Changing a nanobody against a DUF6894 protein

The target is a DUF6894 domain-containing protein from the Rhizobium/Agrobacterium group.

Target sequence: MTRYFFQIRRGGVTITDEEGDEFDSIDEAHANAIRAVRELLAARIKNGAMILDEHMEIRDETGALVVAVSFHDVIKRHLGR

Starting nanobody, numbered sequentially along the chain: QVQLVETGGGLVQAGGSLRLSCVASGGTSSIYEMGWFRQAPGKERDFVAGINWSSGSTYYQDSVKGRFTISRDNAKNTVYLQMNSLKPEDTAVYYCKAFYYLNEDSIYLDSVWGRGTLVTVSS

Predicted starting complex, target first:
Amino acid sequence: MTRYFFQIRRGGVTITDEEGDEFDSIDEAHANAIRAVRELLAARIKNGAMILDEHMEIRDETGALVVAVSFHDVIKRHLGR
Amino acid sequence: QVQLVETGGGLVQAGGSLRLSCVASGGTSSIYEMGWFRQAPGKERDFVAGINWSSGSTYYQDSVKGRFTISRDNAKNTVYLQMNSLKPEDTAVYYCKAFYYLNEDSIYLDSVWGRGTLVTVSS
Repeated sequence: MTRYFFQIRRGGVTITDEEGDEFDSIDEAHANAIRAVRELLAARIKNGAMILDEHMEIRDETGALVVAVSFHDVIKRHLGR
Repeated sequence: QVQLVETGGGLVQAGGSLRLSCVASGGTSSIYEMGWFRQAPGKERDFVAGINWSSGSTYYQDSVKGRFTISRDNAKNTVYLQMNSLKPEDTAVYYCKAFYYLNEDSIYLDSVWGRGTLVTVSS
């Protein structure tokens, strides 16, 4: 079990995750991040809000970046070329 | 593909300072974040510091806060690590790491390591 922190970077602004959550692997944490991004995107669309150039960053307890999920990349997977 | 080259390592007495540099080449417009890790003999590679490329936000391991400063020069595709008040326990090979997108339409964030530069701190 490793604790990962899921923060959102929106331009120069960071929304931090002070609590984090524990996962057996980075793959599980990454899957959780993608699901969370999909939920946020759905809410944006539902409320008529713009989808901005944002990332959900997964960081470990030392603050190291492990992986990042682009909001734009997630929505692109649901669009045609 | 992004490639990384570290310089600036060497031998220094405890209490001294060193400045490490890491130059990125190849596909550098896709860099998301760069950072430094270190590996002491017989130990695992540990995070030292990181800097988000676009925003300049910085992250430090607790043991180096106040002593080390990470910075970047986006025009030169270079990240720096200013190491002050060095201690013998800072002795390690220091590795640069970059996170980047593979292409312009990237749905992937990949990473790459540099070759490393040795820092030896004598008491």

All structures and effects on binding here come from computation, not experiment.

1. Q: What do E33D in CDR1 and I107V in CDR3 do to the starting nanobody? A: They are computed to be unfavorable and are dropped. Both shorten a side chain. D33 still touches target L65 but loses the salt bridge to target R59, probably for lack of reach. I107 rests against target D73 and R77, whereas valine only grazes D73. Hydrogen bonds from binder S57 to target R9 and from binder Y59 to target Q7 also disappear.

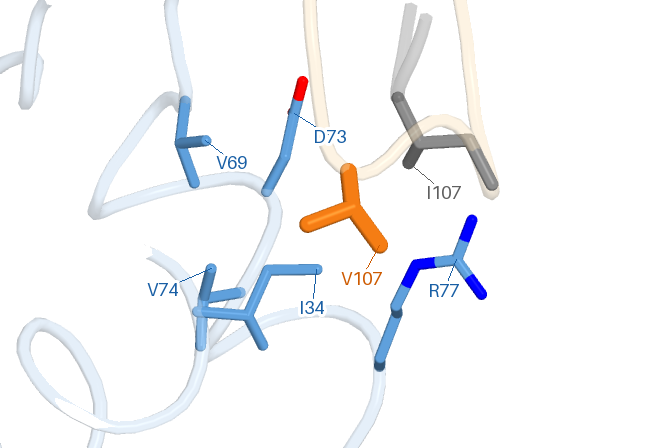
I107V near target I34, D73 and R77, with the old side chain gray, the new one orange and target residues blue. Throughout, dashed lines are the polar contacts of just the one model drawn; a bond that most other predictions lack is treated as absent in the text.

2. Q: How do Y101W and L109I in CDR3 fare? A: The pair is predicted to be advantageous, and this design becomes the parent sequence, on which further changes are made. Tryptophan trades tyrosine's hydrogen bond to target H55 for broad contact with target H55, A68, V69 and S70. I109 keeps leucine's contact with target A68, adds V67 and forms a backbone hydrogen bond with A68, while binder Y108 newly engages target H30, I34 and V67. CDR3 seems to fit the target's strand more closely, though neither change can be credited alone.

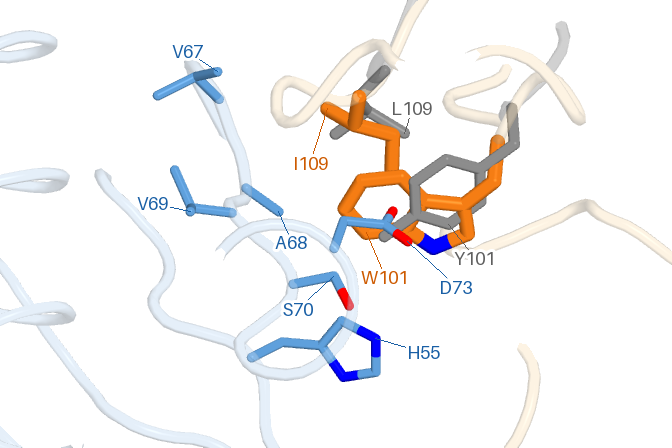
Y101W and L109I beside target H55 and V67 to S70.

3. Q: What follows from W101P and I107P in CDR3? A: They are predicted to be very damaging. P101 gives up tryptophan's contacts, and P107 keeps target D73 and R77 but loses the hydrophobic I34 and V74. The nanobody also shifts on the target. Proline offers less surface and restricts the backbone, and either effect could contribute.

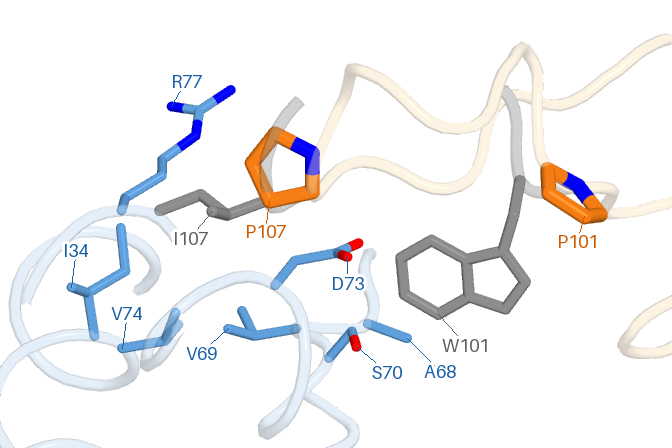
W101P and I107P with target I34, S70, D73, V74 and R77.

4. Q: What about S30R in CDR1 with D105N in CDR3? A: This design is computed to be strongly unfavorable and cannot be placed reliably on the target. In the parent sequence, S30 makes no lasting contact and D105 has a backbone hydrogen bond with target R77. Those contacts do not explain so large an effect.

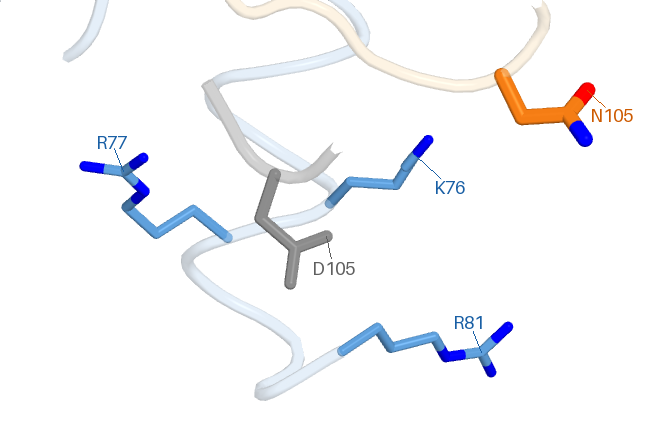
D105N overlaid on the parent structure, near target K76, R77 and R81.

5. Q: And if D105N comes with S57G in CDR2? A: The combination is predicted to be harmful. Glycine removes the hydroxyl that bonds to target R9, and binder Y108 loses its hold on target H30. N105 preserves the backbone bond with target R77, suggesting that the larger loss in design 4 involves S30R, alone or in combination.

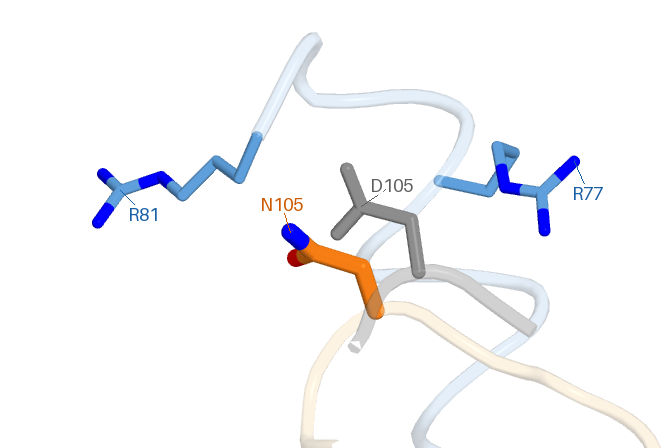
D105N beside target R77 and R81.

6. Q: How does CDR3 respond to F99Y and W101R? A: The changes are predicted to be severely damaging, leaving no dependable binding arrangement. Binder F99 lies against target L65, and W101 covers target H55 and A68 to S70. An added hydroxyl and a flexible, charged side chain may suit this largely nonpolar surface poorly.

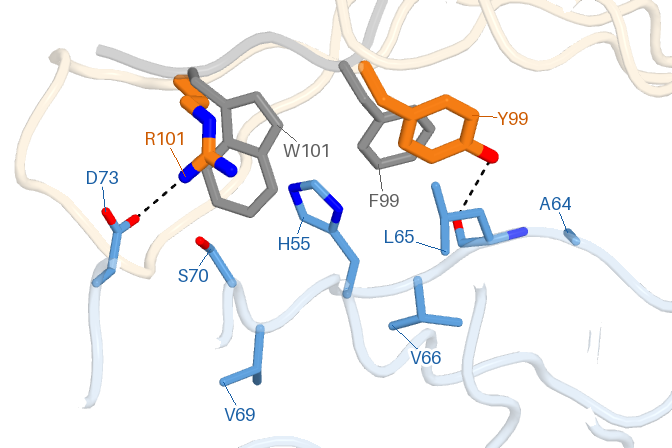
F99Y and W101R with target H55, L65, V66 and S70.

7. Q: What is the effect of N52A in CDR2 with Y108M in CDR3? A: It is computed to be highly unfavorable, and the new contacts are uncertain. Alanine trims a side chain that leans on target R9. Methionine replaces a tyrosine that bonds to the backbone of target H30 and touches H30, I34, V67 and V69. This design alone cannot separate the two effects.

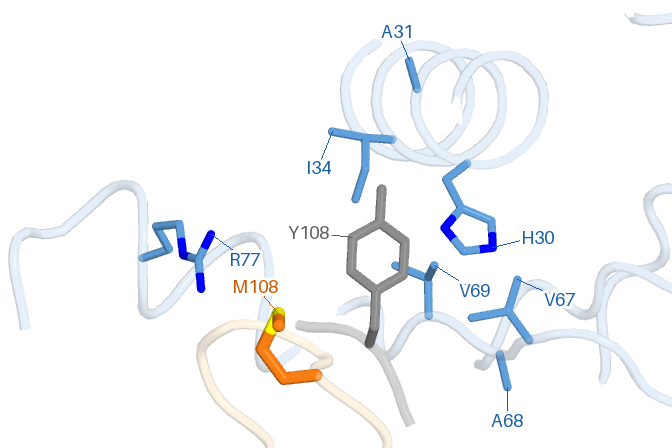
Y108M overlaid on the parent structure, near target H30, I34, V67 and V69.

8. Q: What happens with W101L and I109Q in CDR3? A: They are predicted to be very harmful, with no trustworthy placement. Leucine offers less surface than tryptophan, and glutamine puts a polar amide where isoleucine meets target V67 and A68. Both plausibly weaken hydrophobic packing along the strand.

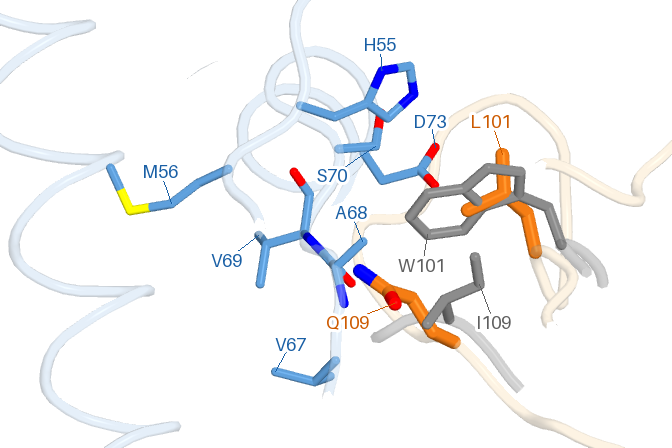
W101L and I109Q overlaid on the parent structure, beside target H55 and V67 to S70.

9. Q: How do Y32E and E33D in CDR1 compare with the parent sequence? A: They are computed to be strongly unfavorable, and the complex is unresolved. Binder Y32 sits among target H55, E57, L65 and A68 and hydrogen bonds to E57. Glutamate loses the ring and may repel E57, while D33 may again fall short of target R59.

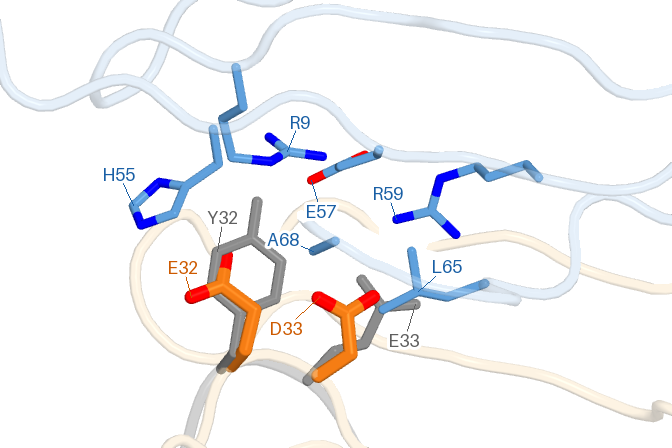
Y32E and E33D overlaid on the parent structure, near target H55, E57, R59 and L65.

10. Q: What comes of S57R in CDR2 and F99M in CDR3? A: Together they are predicted to be damaging. Binder R57 touches target T14 instead of bonding to target R9, perhaps because the arginines repel. Binder Y59 also loses its bond to R9, and binder I107 parts from target I34 and V74. Methionine retains phenylalanine's contact with target L65.

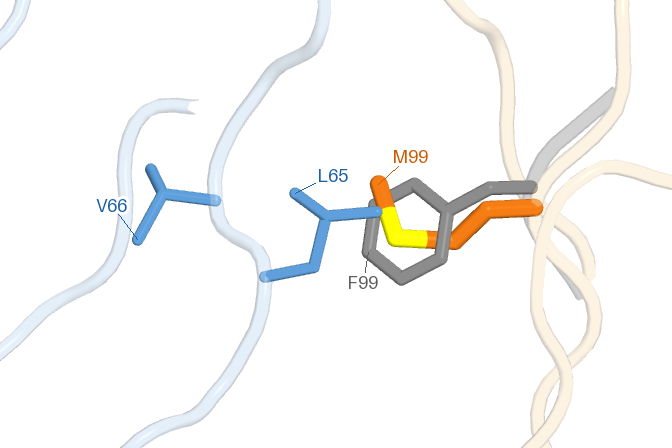
F99M beside target L65 and V66.

11. Q: What if CDR3 takes W101R and D105K? A: The result is predicted to be very harmful, with no clear docking position. Tryptophan's broad packing surface is removed, and lysine brings positive charge near target R77, the hydrogen bond partner of D105. Lost packing and repulsion are both possible causes.

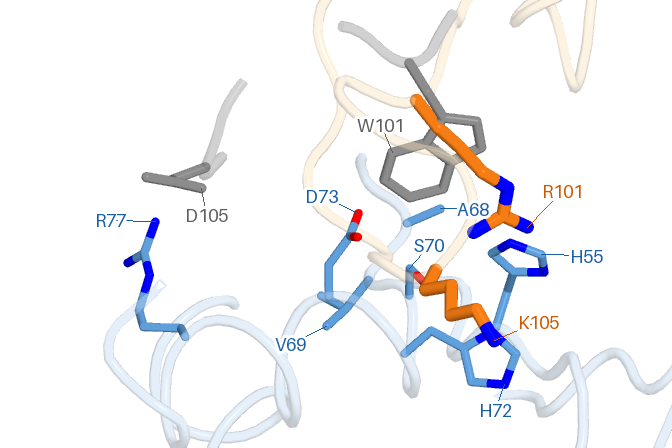
W101R and D105K overlaid on the parent structure, near target H55, S70 and R77.

12. Q: How do E33F in CDR1 and F99G in CDR3 turn out? A: They are computed to be highly unfavorable, and no reliable complex emerges. Both original residues touch target L65. Phenylalanine cannot reproduce E33's salt bridge to target R59, and glycine leaves no side chain to cover L65.

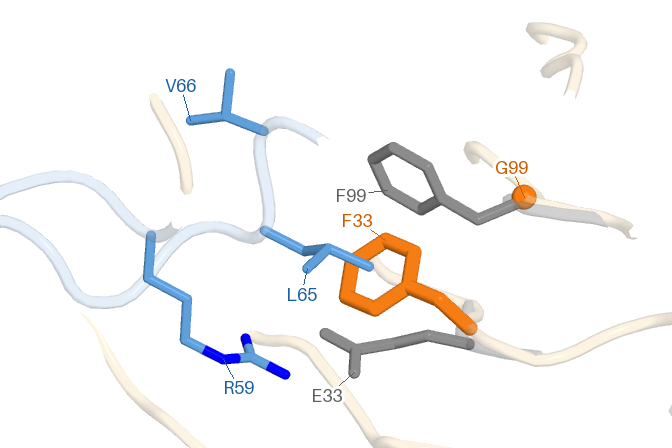
E33F and F99G overlaid on the parent structure, beside target R59, L65 and V66.

13. Q: What do S55T in CDR2 and D105Y in CDR3 bring? A: This pair is predicted to be severely damaging, leaving the nanobody's position in doubt. Threonine keeps a hydroxyl, but its methyl group might disturb the bond serine makes with target R9. Tyrosine adds bulk and removes negative charge near target R77. The contacts do not settle which matters.

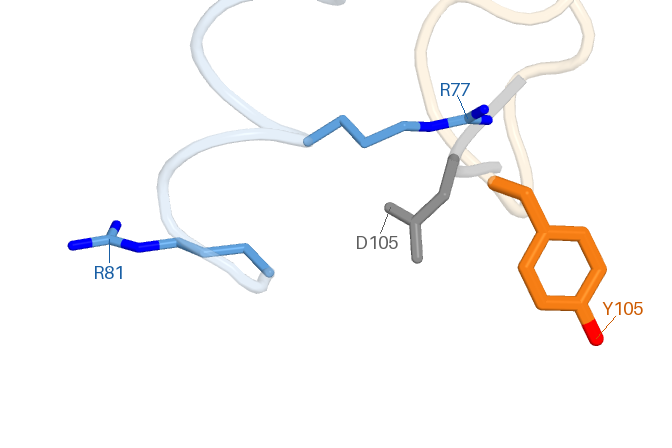
D105Y overlaid on the parent structure, near target R77 and R81.

14. Q: What about E33D in CDR1 with Y59M in CDR2? A: The design is computed to be very unfavorable and has no well-defined placement. Binder Y59 hydrogen bonds to target Q7 and R9 and lies against target R59. Methionine lacks both hydroxyl and ring, so with E33 also shortened, the hold on target R59 probably suffers twice.

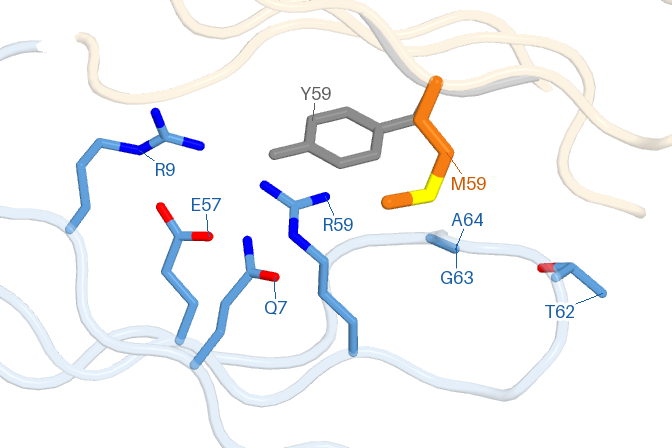
Y59M overlaid on the parent structure, beside target Q7, R9 and R59.

15. Q: Where do L102P and Y108M in CDR3 lead? A: They are predicted to be helpful, and this design becomes the parent sequence. M108 keeps contact with target H30, I34 and V67, giving up V69 and tyrosine's hydrogen bond. Binder I109 gains target L65, while W101 loses target A68 and V69. Position 102 has no lasting contact before or after. The contacts do not readily explain the gain, though proline may steady the loop. The loss in design 7 now seems more likely to involve N52A, unless M108 depends on P102.

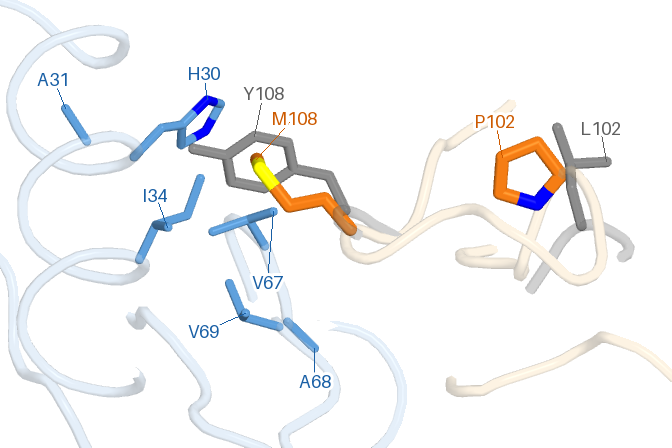
L102P and Y108M with target H30, I34, V67 and V69.

16. Q: What do W101P and I109P do in this CDR3? A: They are predicted to be very damaging, and the binding arrangement becomes uncertain. P101 removes the ring that meets target H55 and S70. I109 touches target L65, V67 and A68 and pairs with the backbone of A68, a pairing that proline, lacking an amide hydrogen, could disrupt.

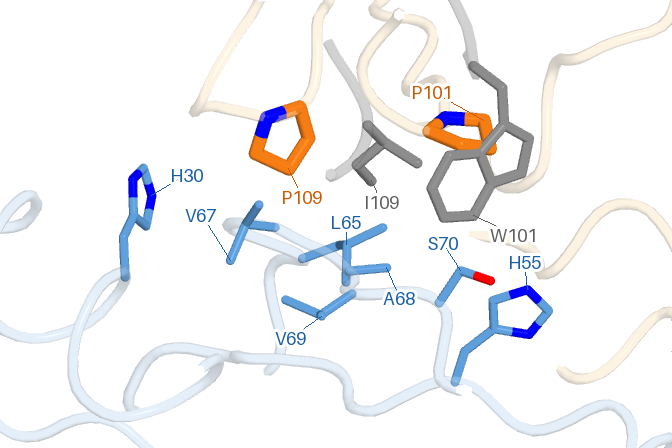
W101P and I109P overlaid on the parent structure, near target H55, V67, A68 and S70.

17. Q: How does E33D in CDR1 fare alongside E104T in CDR3? A: The pair is computed to be strongly unfavorable, without a dependable model of the complex. E104 only brushes target D73 and K76. Losing E33's salt bridge to target R59 is a plausible cause, but does not explain why the effect exceeds that in design 1.

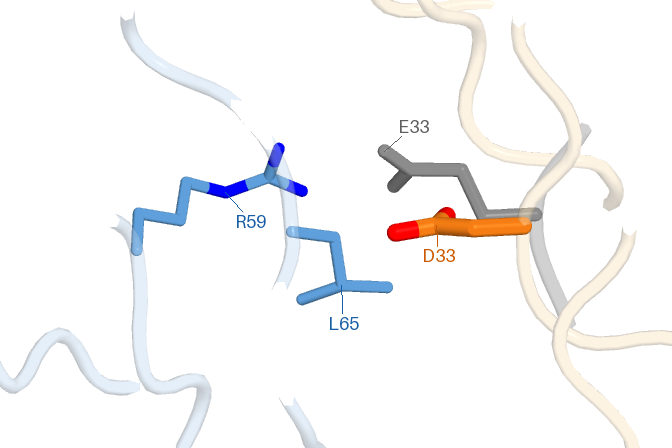
E33D overlaid on the parent structure, beside target R59 and L65.

18. Q: What results from F99I and W101Q in CDR3? A: These changes are predicted to be highly harmful, and their contacts cannot be assigned. They remove the aromatic rings facing target L65, H55 and S70. Branched isoleucine and polar glutamine probably cannot cover the same surface.

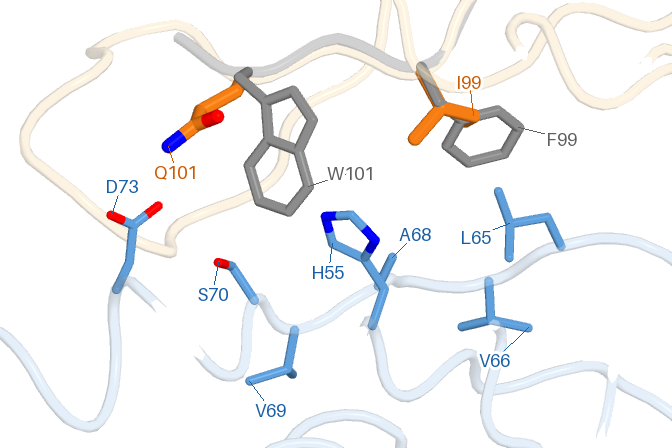
F99I and W101Q overlaid on the parent structure, near target H55, L65 and S70.

19. Q: What happens with Y32I in CDR1 and F99N in CDR3? A: They are computed to be very unfavorable, with no convincing fit to the target. Isoleucine cannot make tyrosine's hydrogen bond to target E57, and asparagine puts a small polar group where phenylalanine meets target L65. Packing around that leucine, which both rings touch, likely weakens.

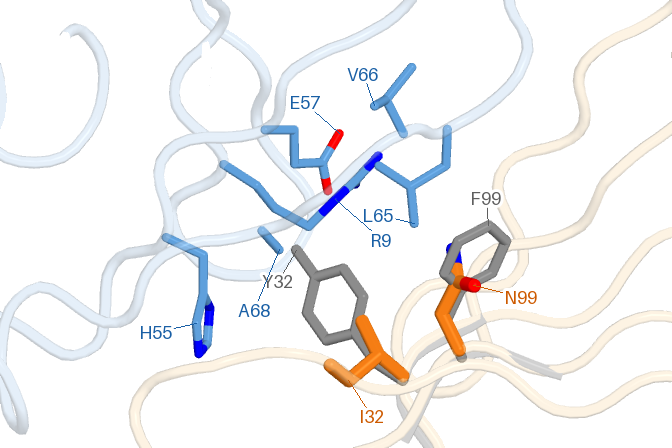
Y32I and F99N overlaid on the parent structure, beside target H55, E57, L65 and A68.

The best overall is design 15, carrying Y101W, L102P, Y108M and L109I. It is computed to be far more favorable than the start, with moderate confidence in its modelled interface.

Final sequence: QVQLVETGGGLVQAGGSLRLSCVASGGTSSIYEMGWFRQAPGKERDFVAGINWSSGSTYYQDSVKGRFTISRDNAKNTVYLQMNSLKPEDTAVYYCKAFYWPNEDSIMIDSVWGRGTLVTVSS

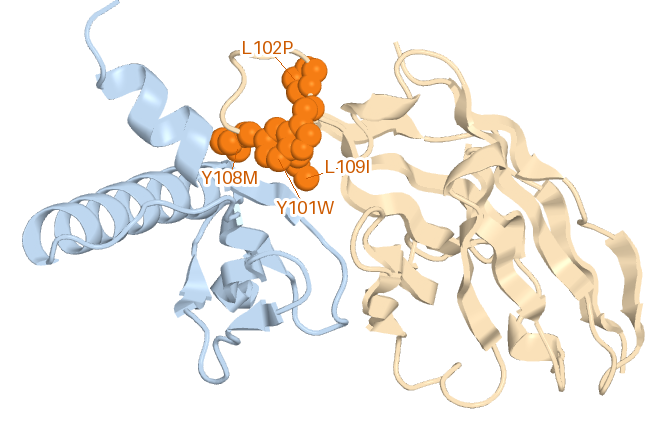
The final complex, with the target pale blue, the binder pale orange and side chains that differ from the start as orange spheres.

The predictions favor a binder that covers the target's L65 to S70 stretch and nearby H55 with aromatic and hydrophobic side chains: Y32, F99, W101 and I109, with framework F37 and F47 against target A64. Binder I107 and M108 extend the packing to the helices around target I34 and V74, while the backbones of I107 and I109 pair with target S70 and A68. Proline suits the noncontacting position 102, at least alongside M108.

On the polar side, the predictions favor Y32 bonding to target E57, a glutamate at 33 long enough to reach target R59, and binder N52, S55, S57 and Y59 gathered around target R9. They disfavor designs that shorten E33, remove the rings at 32, 59, 99 or 101, disturb the R9 contacts, or put proline at 101, 107 or 109. Because the changes come in pairs, each preference at a single position remains an inference.